A minibinder against a DUF6879 domain-containing protein

The surface covered by the binder lay on an archaeal DUF6879 domain-containing protein. It took in the edge of a beta sheet and a neighbouring region of helices and loops, where aromatic and aliphatic side chains sat among charged ones, many of them glutamates.

Target sequence: MLRYFKNFKKYAFRLELLQEYKVDGEKKDFEDFLKTGKIKKEYNDEEYLIIKNAKDRNASMSRVHVFELPLTDYLKFEFKMYKFNELAGEKIFLLDKLDFEKINSNINFDFWLFDDKIVLKMNYDKEGRFLGFEEIRTDLRKFIELKDKLLSISKALKSIS

Starting binder sequence: SELLARAVRIIYRFDRDPRDGTTTYTLTIIAIGAEGETETEVIDLSAETYYRLVRILGHFRVQ

Backbone model:
């Protein structure tokens, strides 16, 4: 898995569609956020270095998160956490699900796209727990076109609030 | 695992024991060998390894 994040030369793009992800390592931090409205900063050196190393080689990392209104408590938490991703160099964009649906895409799952060459289909259960990924190397035009469309219509996180 | 470094597919499974809340994590790793053959491994994960994989693969967040 790490090789995909270390080997791309131009860009890595992530689409996120869920309103909640069940990540065991986030439970305490999320509960603290529900209680105080604040987040704590903890560096994950591996993730930080991946983003920083991409920036240092003039490759970009970006993501679009499709959200529903009203925002879930989890997305309120996650959008505050995205501040740390931006500080590391990732470009974060948000898109209202109503506008995503107008695209009428047949792609209705989370994915990573690297260099127009590799897609990772990211699988989750109905509760948002990660179940694994599958590499796709063929028929990528639809993913590339979706990425371009999403980036053209989404709003940068830093431009909101 | 060396196979994990070359994986083209992973299948992640967890089981929680309702009696004591212990969670176990099982990972199926699928890779393609040098001659195009499918290589498969099933391993048990530590909680630490699970958190690293989920952060990078599922969410990719700086925390």
């Amino acid at each position: 898995m790490l090789r995909y994040f270390k080997n791309f030369k131009k860009y890595a793009f992530r689409l996120e569609l869920l309103q909640e992800y069940k990540v065991d390592g986030e439970k305490k931090d999320f509960e603290d956020f529900l209680k105080t409205g604040k987040i704590k900063k903890e560096y994950n050196d591996e993730e930080y270095l991946i983003i920083k190393n991409a920036k240092d080689r003039n490759a970009s990392m970006s993501r679009v998160h499709v959200f529903e209104l009203p925002l879930t408590d989890y997305l309120k938490f996650e959008f505050k956490m995205y501040k740390f991703n931006e500080l590391a160099g990732e470009k974060i964009f948000l898109l209202d699900k109503l506008d995503f649906e107008k695209i009428n895409s047949n792609i209705n799952f989370d994915f990573w796209l690297f260099d127009d060459k590799i897609v990772l289909k990211m699988n989750y259960d109905k509760e948002g727990r990660f179940l694994g990924f599958e590499e796709i190397r063929t028929d990528l035009r639809k993913f590339i076109e979706l990425k371009d469309k999403l980036l053209s219509i989404s709003k940068a996180l830093k431009s909101i609030s | 695992s060396e196979l994990l470094a070359r994986a083209v597919r992973i299948i992640y499974r967890f089981d929680r024991d309702p009696r004591d809340g212990t969670t176990t994590y099982t990972l199926t790793i699928i890779a393609i060998g040098a001659e195009g053959e499918t290589e498969t491994e099933v391993i048990d994960l530590s909680a630490e390894t699970y958190y690293r994989l989920v952060r990078i693969l599922g969410h990719f967040r700086v925390q």

Every structure and outcome here came from computation, with nothing measured in the laboratory.

In the starting model, the 63-residue binder paired its first strand with the backbone of target Leu131, Phe133 and Glu135. Its helix and the tail that followed, from Tyr51 to Gln63, covered the adjoining surface. At each step a script made one or more replacements in the incumbent, the best design up to that point.

Step 1 grafted leucine in place of Arg9 onto the starting design and greatly improved its predicted grip. Both side chains, in the binder's first strand, rested against target Glu134. Elsewhere, binder Ile10 and Leu27 gained contact with target Met1, and binder Leu53 with target Leu2, while binder Ala5 and Ala7 lost backbone hydrogen bonds near the target's N-terminus. The local contact did not explain the gain, which may have come from this shift toward nonpolar packing. Leu9 was carried forward.

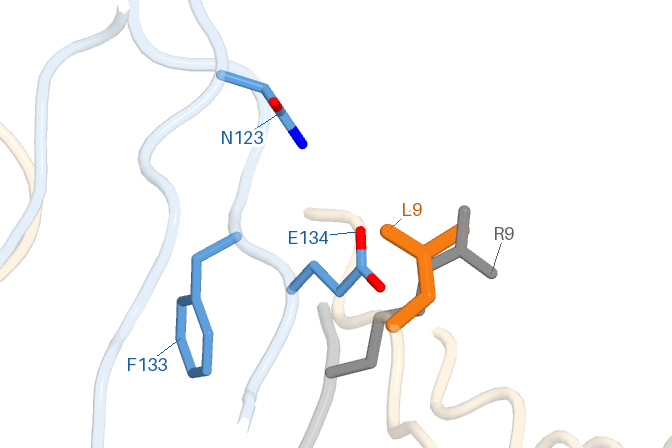
Leucine in place of Arg9 near target Asn123, Phe133 and Glu134, with the old side chain gray, the new one orange and target residues blue. Each close-up shows one of several predicted models, with close polar atoms joined by dashes; only those that persist from model to model count as bonds in the text.

In step 2, phenylalanine in place of Leu57 pushed predicted binding sharply downward. In the incumbent, this helix leucine nestled against target Phe5, Phe130 and Phe133, and its backbone hydrogen-bonded to target Arg14 and Trp112. The variant could not be placed reliably on the target and was dropped. A rigid ring may have been too bulky for that aromatic pocket.

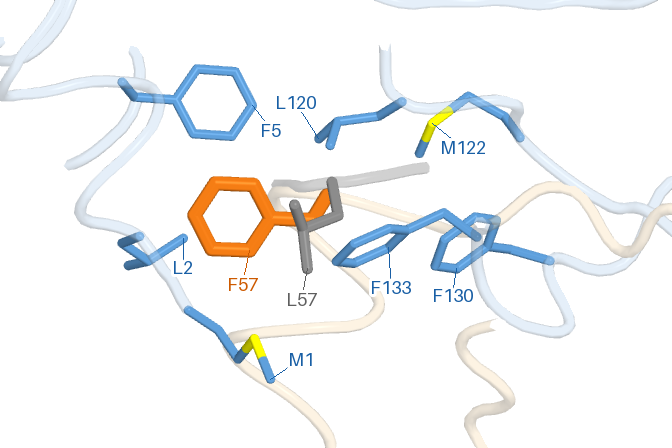
Phenylalanine in place of Leu57, overlaid on the earlier pose, with target Phe5, Phe130 and Phe133.

According to the model, step 3, with lysine in place of Val54 and phenylalanine in place of Leu57, probably impaired recognition severely. Both original helix residues had touched target Phe130, and no dependable complex emerged without them. Since Phe57 alone had done similar damage, the lysine's share could not be judged.

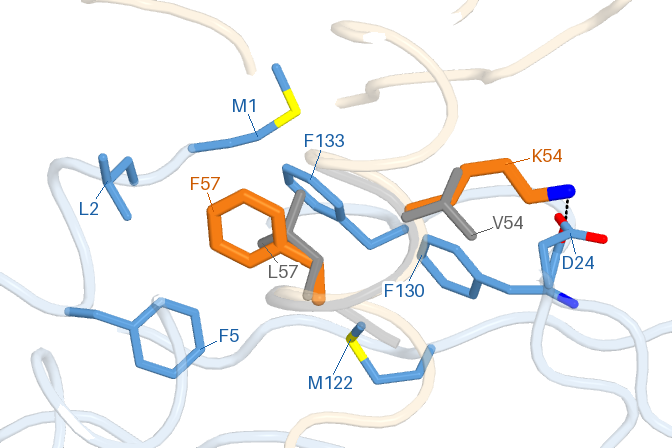
Lysine in place of Val54 and phenylalanine in place of Leu57, with target Phe5, Asp24, Phe130 and Phe133.

Step 4 put phenylalanine in place of Tyr51 and methionine in place of Leu53, and the direction of predicted binding was upward. Both helix positions kept their partners, target Asp24 for position 51 and target Leu2 for position 53, while binder Tyr12 lost contact with target Phe130. These contacts did not explain the gain. Flexible methionine may have fitted its nonpolar neighbour better, or the tyrosine hydroxyl may have been a burden, but neither replacement could be credited alone. Both joined Leu9 in the incumbent.

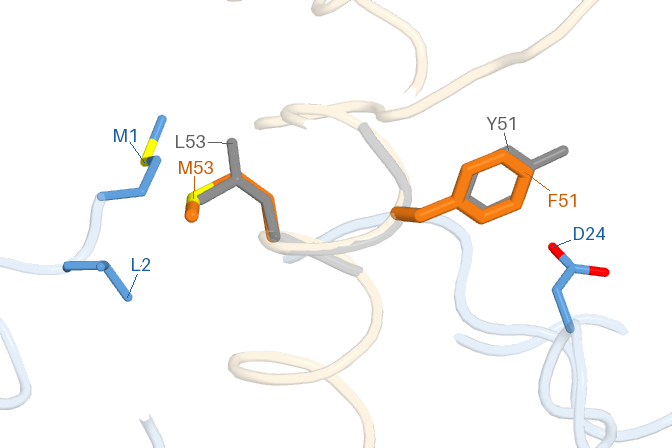
Phenylalanine in place of Tyr51 and methionine in place of Leu53, with target Met1, Leu2 and Asp24.

Step 5 modelled phenylalanine in place of Leu57 on this new incumbent, and it appeared to impair binding. The ring kept the leucine's partners and also reached target Met1, Tyr4, Leu120 and Met122. However, binder Arg55, Arg61 and Val62 all lost contact with target Asn44. The larger side chain perhaps shifted the helix and tail, so that extra packing in one place cost interactions in another.

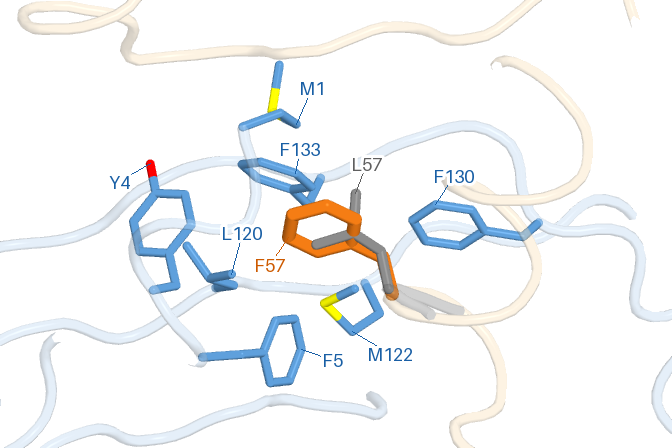
Phenylalanine in place of Leu57, with target Met1, Tyr4, Phe5, Leu120, Met122, Phe130 and Phe133.

Grafting lysine in place of Val54 onto the incumbent in step 6 greatly loosened its predicted grip. The lysine still lay against target Phe130, but binder Arg55 and Arg61 let go of target Asn44, and new contacts from binder Tyr12 and Gln63 did not compensate. A long, charged side chain probably suited the aromatic surface less well than compact, nonpolar valine.

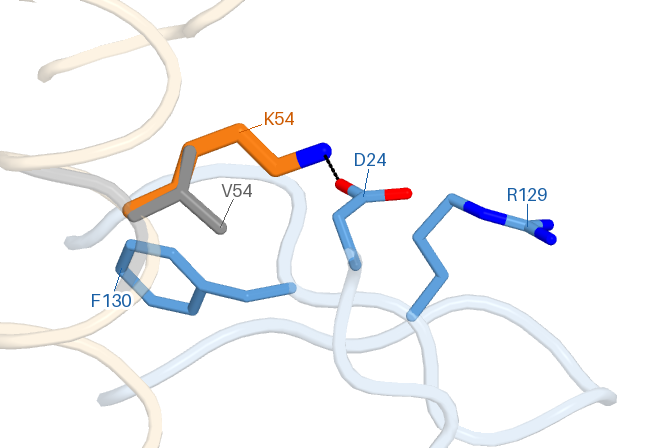
Lysine in place of Val54, with target Asp24, Arg129 and Phe130.

In step 7, lysine in place of Val54 together with phenylalanine in place of Leu57 drove computed binding far downward. The incumbent's packing around target Phe130 gave way to an uncertain placement. Each replacement had been harmful alone on this incumbent, and neither rescued the other.

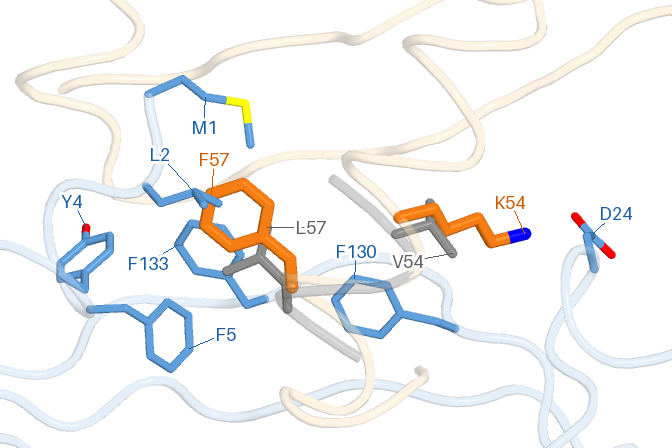
Lysine in place of Val54 and phenylalanine in place of Leu57, with target Tyr4, Phe5, Asp24, Phe130 and Phe133.

By the model's estimate, lysine in place of Arg61, in step 8, probably weakened recognition a great deal. This tail arginine had formed a salt bridge with target Glu78 and a backbone hydrogen bond to target Asn44. Lysine preserved the charge, yet the variant had no trustworthy bound arrangement. The site therefore seemed to need arginine's longer reach or its flat guanidinium group, which can donate several hydrogen bonds in one plane.

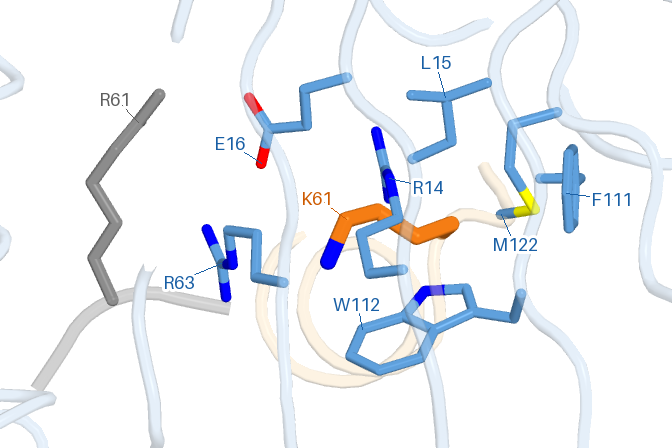
Lysine in place of Arg61, overlaid on the earlier pose, with target Arg14, Glu16, Arg63 and Trp112.

For step 9, tyrosine in place of both Ile56 and Leu57, the predicted change in binding was steeply downward. Binder Ile56 had fitted against target Leu2, Phe5, Glu46 and Glu47, next to the pocket holding binder Leu57. The model found no convincing position for the variant. Adjacent large rings may have overcrowded this face of the helix, though their effects could not be separated.

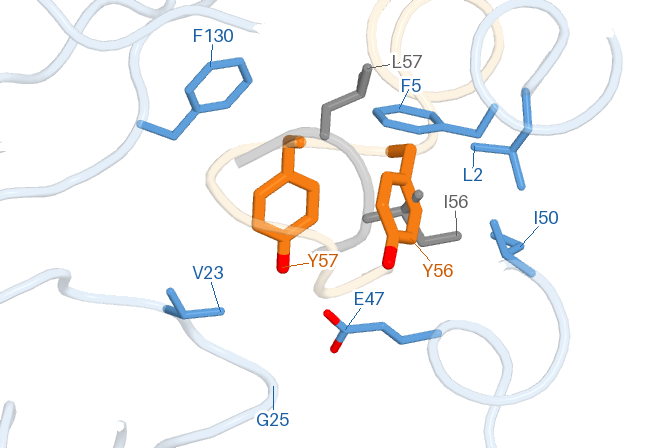
Tyrosines in place of Ile56 and Leu57, with target Leu2, Phe5, Glu47, Ile50 and Phe130.

Step 10 modelled leucine in place of Met53 with phenylalanine in place of Leu57, and binding appeared to suffer badly. The contacts with target Leu2 and the aromatic pocket could no longer be assigned with confidence. This variant differed from that of step 5 only at position 53, which suggested that methionine there softened the cost of Phe57. Step 2, which also paired Leu53 with Phe57, agreed.

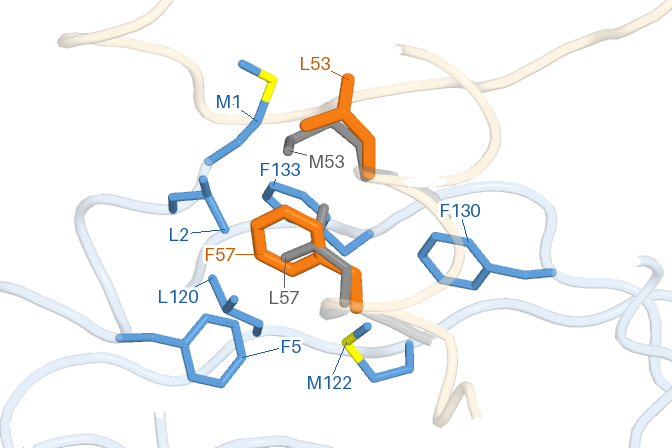
Leucine in place of Met53 and phenylalanine in place of Leu57, with target Leu2, Phe5, Phe130 and Phe133.

Giving the incumbent tyrosine in place of Leu57 in step 11 loosened its predicted grip. The tyrosine kept the old contacts, spread onto more of the pocket and hydrogen-bonded to the backbone of target Met1. Meanwhile binder Ile10 lost target Met1, and binder Arg55 and Arg61 lost target Asn44. As with phenylalanine, the ring seemed to be accommodated at the expense of the wider interface.

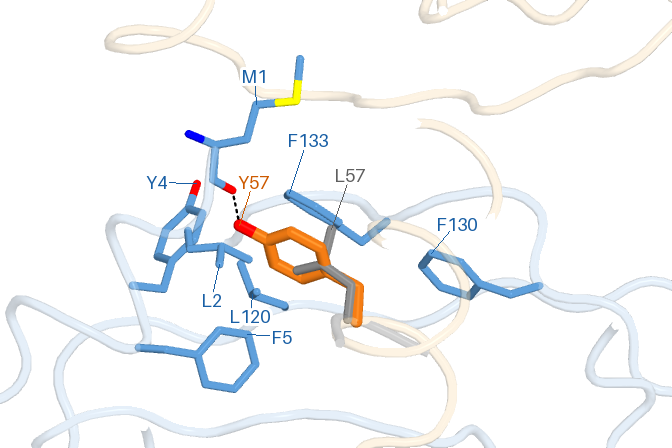
Tyrosine in place of Leu57, with target Met1, Tyr4, Phe5, Phe130 and Phe133.

In step 12, methionine in place of Ile56 sent expected binding sharply lower. It still touched target Leu2, Glu46 and Glu47 but missed target Phe5, and binder Leu27, Arg55 and Arg61 also lost contacts. Hydrophobicity alone was apparently not enough, and isoleucine's branched shape may have filled the space beside target Phe5 better.

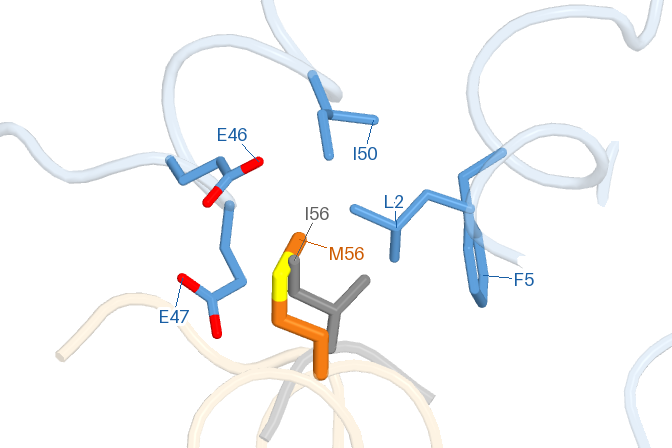
Methionine in place of Ile56, with target Leu2, Phe5, Glu46, Glu47 and Ile50.

The model indicated that serine in place of Ile56, in step 13, probably did great harm to recognition. No reliable complex was obtained. Small, polar serine presumably could not supply the nonpolar surface that isoleucine had offered target Leu2 and Phe5, which again pointed to a need for a close fit.

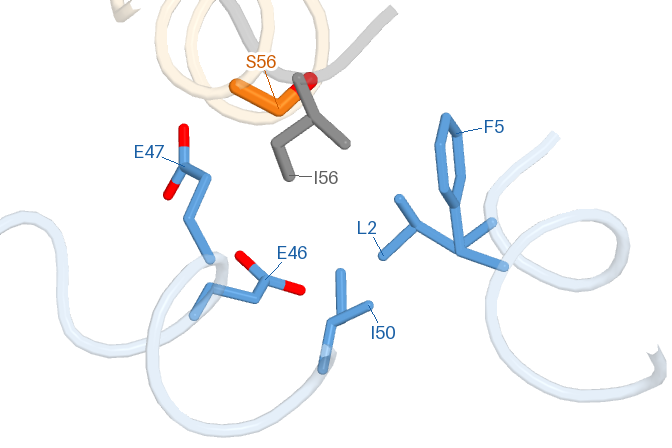
Serine in place of Ile56, overlaid on the earlier pose, with target Leu2, Phe5, Glu46, Glu47 and Ile50.

Step 14 put phenylalanine in place of Val8, and the direction of computed binding was strongly downward. This first-strand valine had met target Glu135 through backbone hydrogen bonding alone, and the variant's placement was uncertain. No lost side-chain contact explained the result. Valine favours strand geometry, so it may have helped hold the binder's backbone in position for pairing.

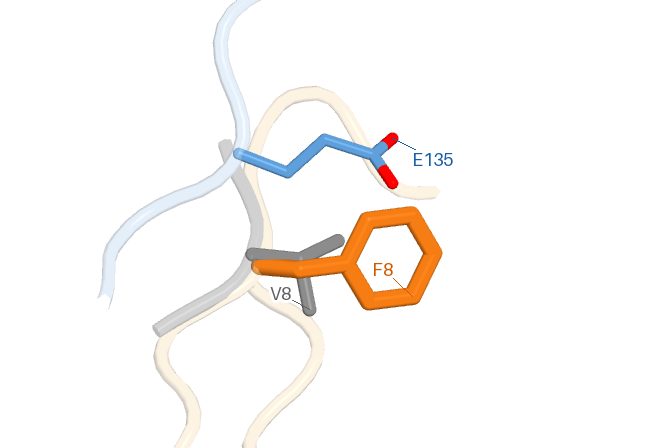
Phenylalanine in place of Val8, with target Glu135.

Step 15 modelled glutamine in place of Thr38 and phenylalanine in place of Leu57, and the pair appeared to weaken binding. Position 38, in the binder's third strand, had no lasting contact with the target in either form. Phe57 again touched more of the pocket, while binder Arg61 lost its salt bridge to target Glu78 and the tail lost its hydrogen bonds to target Asn44. The resemblance to step 5 suggested that the ring was the main cause.

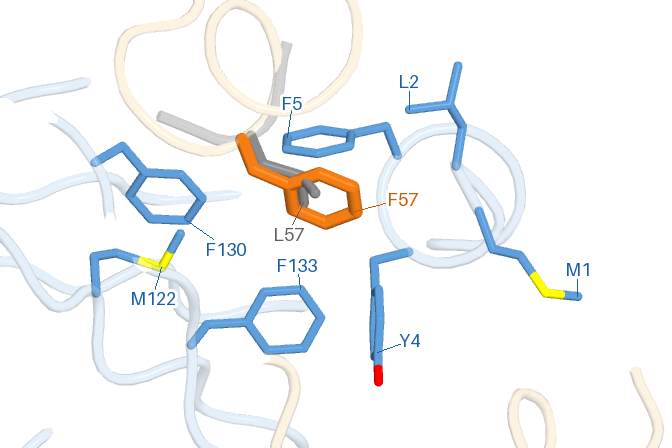
Phenylalanine in place of Leu57, with target Tyr4, Phe5, Met122, Phe130 and Phe133.

Grafting methionine in place of Phe14 onto the incumbent in step 16 left its predicted grip about the same. The first-strand phenylalanine had only grazed target Arg129, and methionine made no persistent contact, so there was probably little to lose. The incumbent was retained.

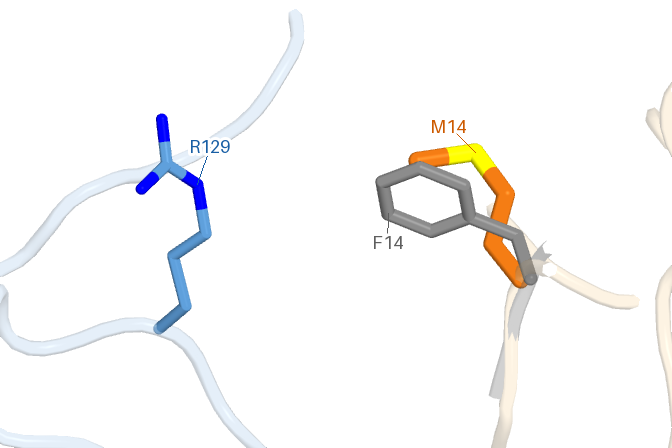
Methionine in place of Phe14, with target Arg129.

The best design overall was the incumbent from step 4, carrying Leu9, Phe51 and Met53. It was predicted to bind far better than the start, with a confidently modelled interface.

Final binder sequence: SELLARAVLIIYRFDRDPRDGTTTYTLTIIAIGAEGETETEVIDLSAETYFRMVRILGHFRVQ

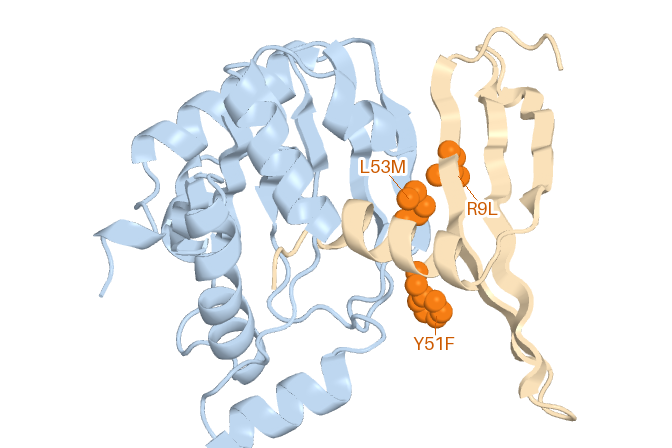
The final complex, with the target pale blue, the binder pale orange and the replaced side chains Leu9, Phe51 and Met53 as orange spheres.

Taken together, the predictions favoured a binder that paired Val8, Ile10 and Tyr12 with the target's sheet edge, with leucine rather than arginine at position 9. On the binder's helix they favoured branched aliphatic side chains, Val54, Ile56 and Leu57, against the target's cluster of phenylalanines, along with Phe51 and Met53 as a pair. In the tail they favoured Arg61 facing target Glu78. Binder Arg52 and Arg55 formed further salt bridges, Gly58 and His59 supplied backbone hydrogen bonds, and Phe60, Val62 and Gln63 packed broadly against the target, although none of these was varied.

The predictions argued against aromatic rings at binder positions 8 and 57, lysine at 54 or 61, and methionine or serine at 56, whereas peripheral position 14 tolerated methionine. In the core of this modelled interface, side-chain shape seemed to matter more than added bulk, and matching the charge or hydrophobicity of a well-fitted residue was not enough.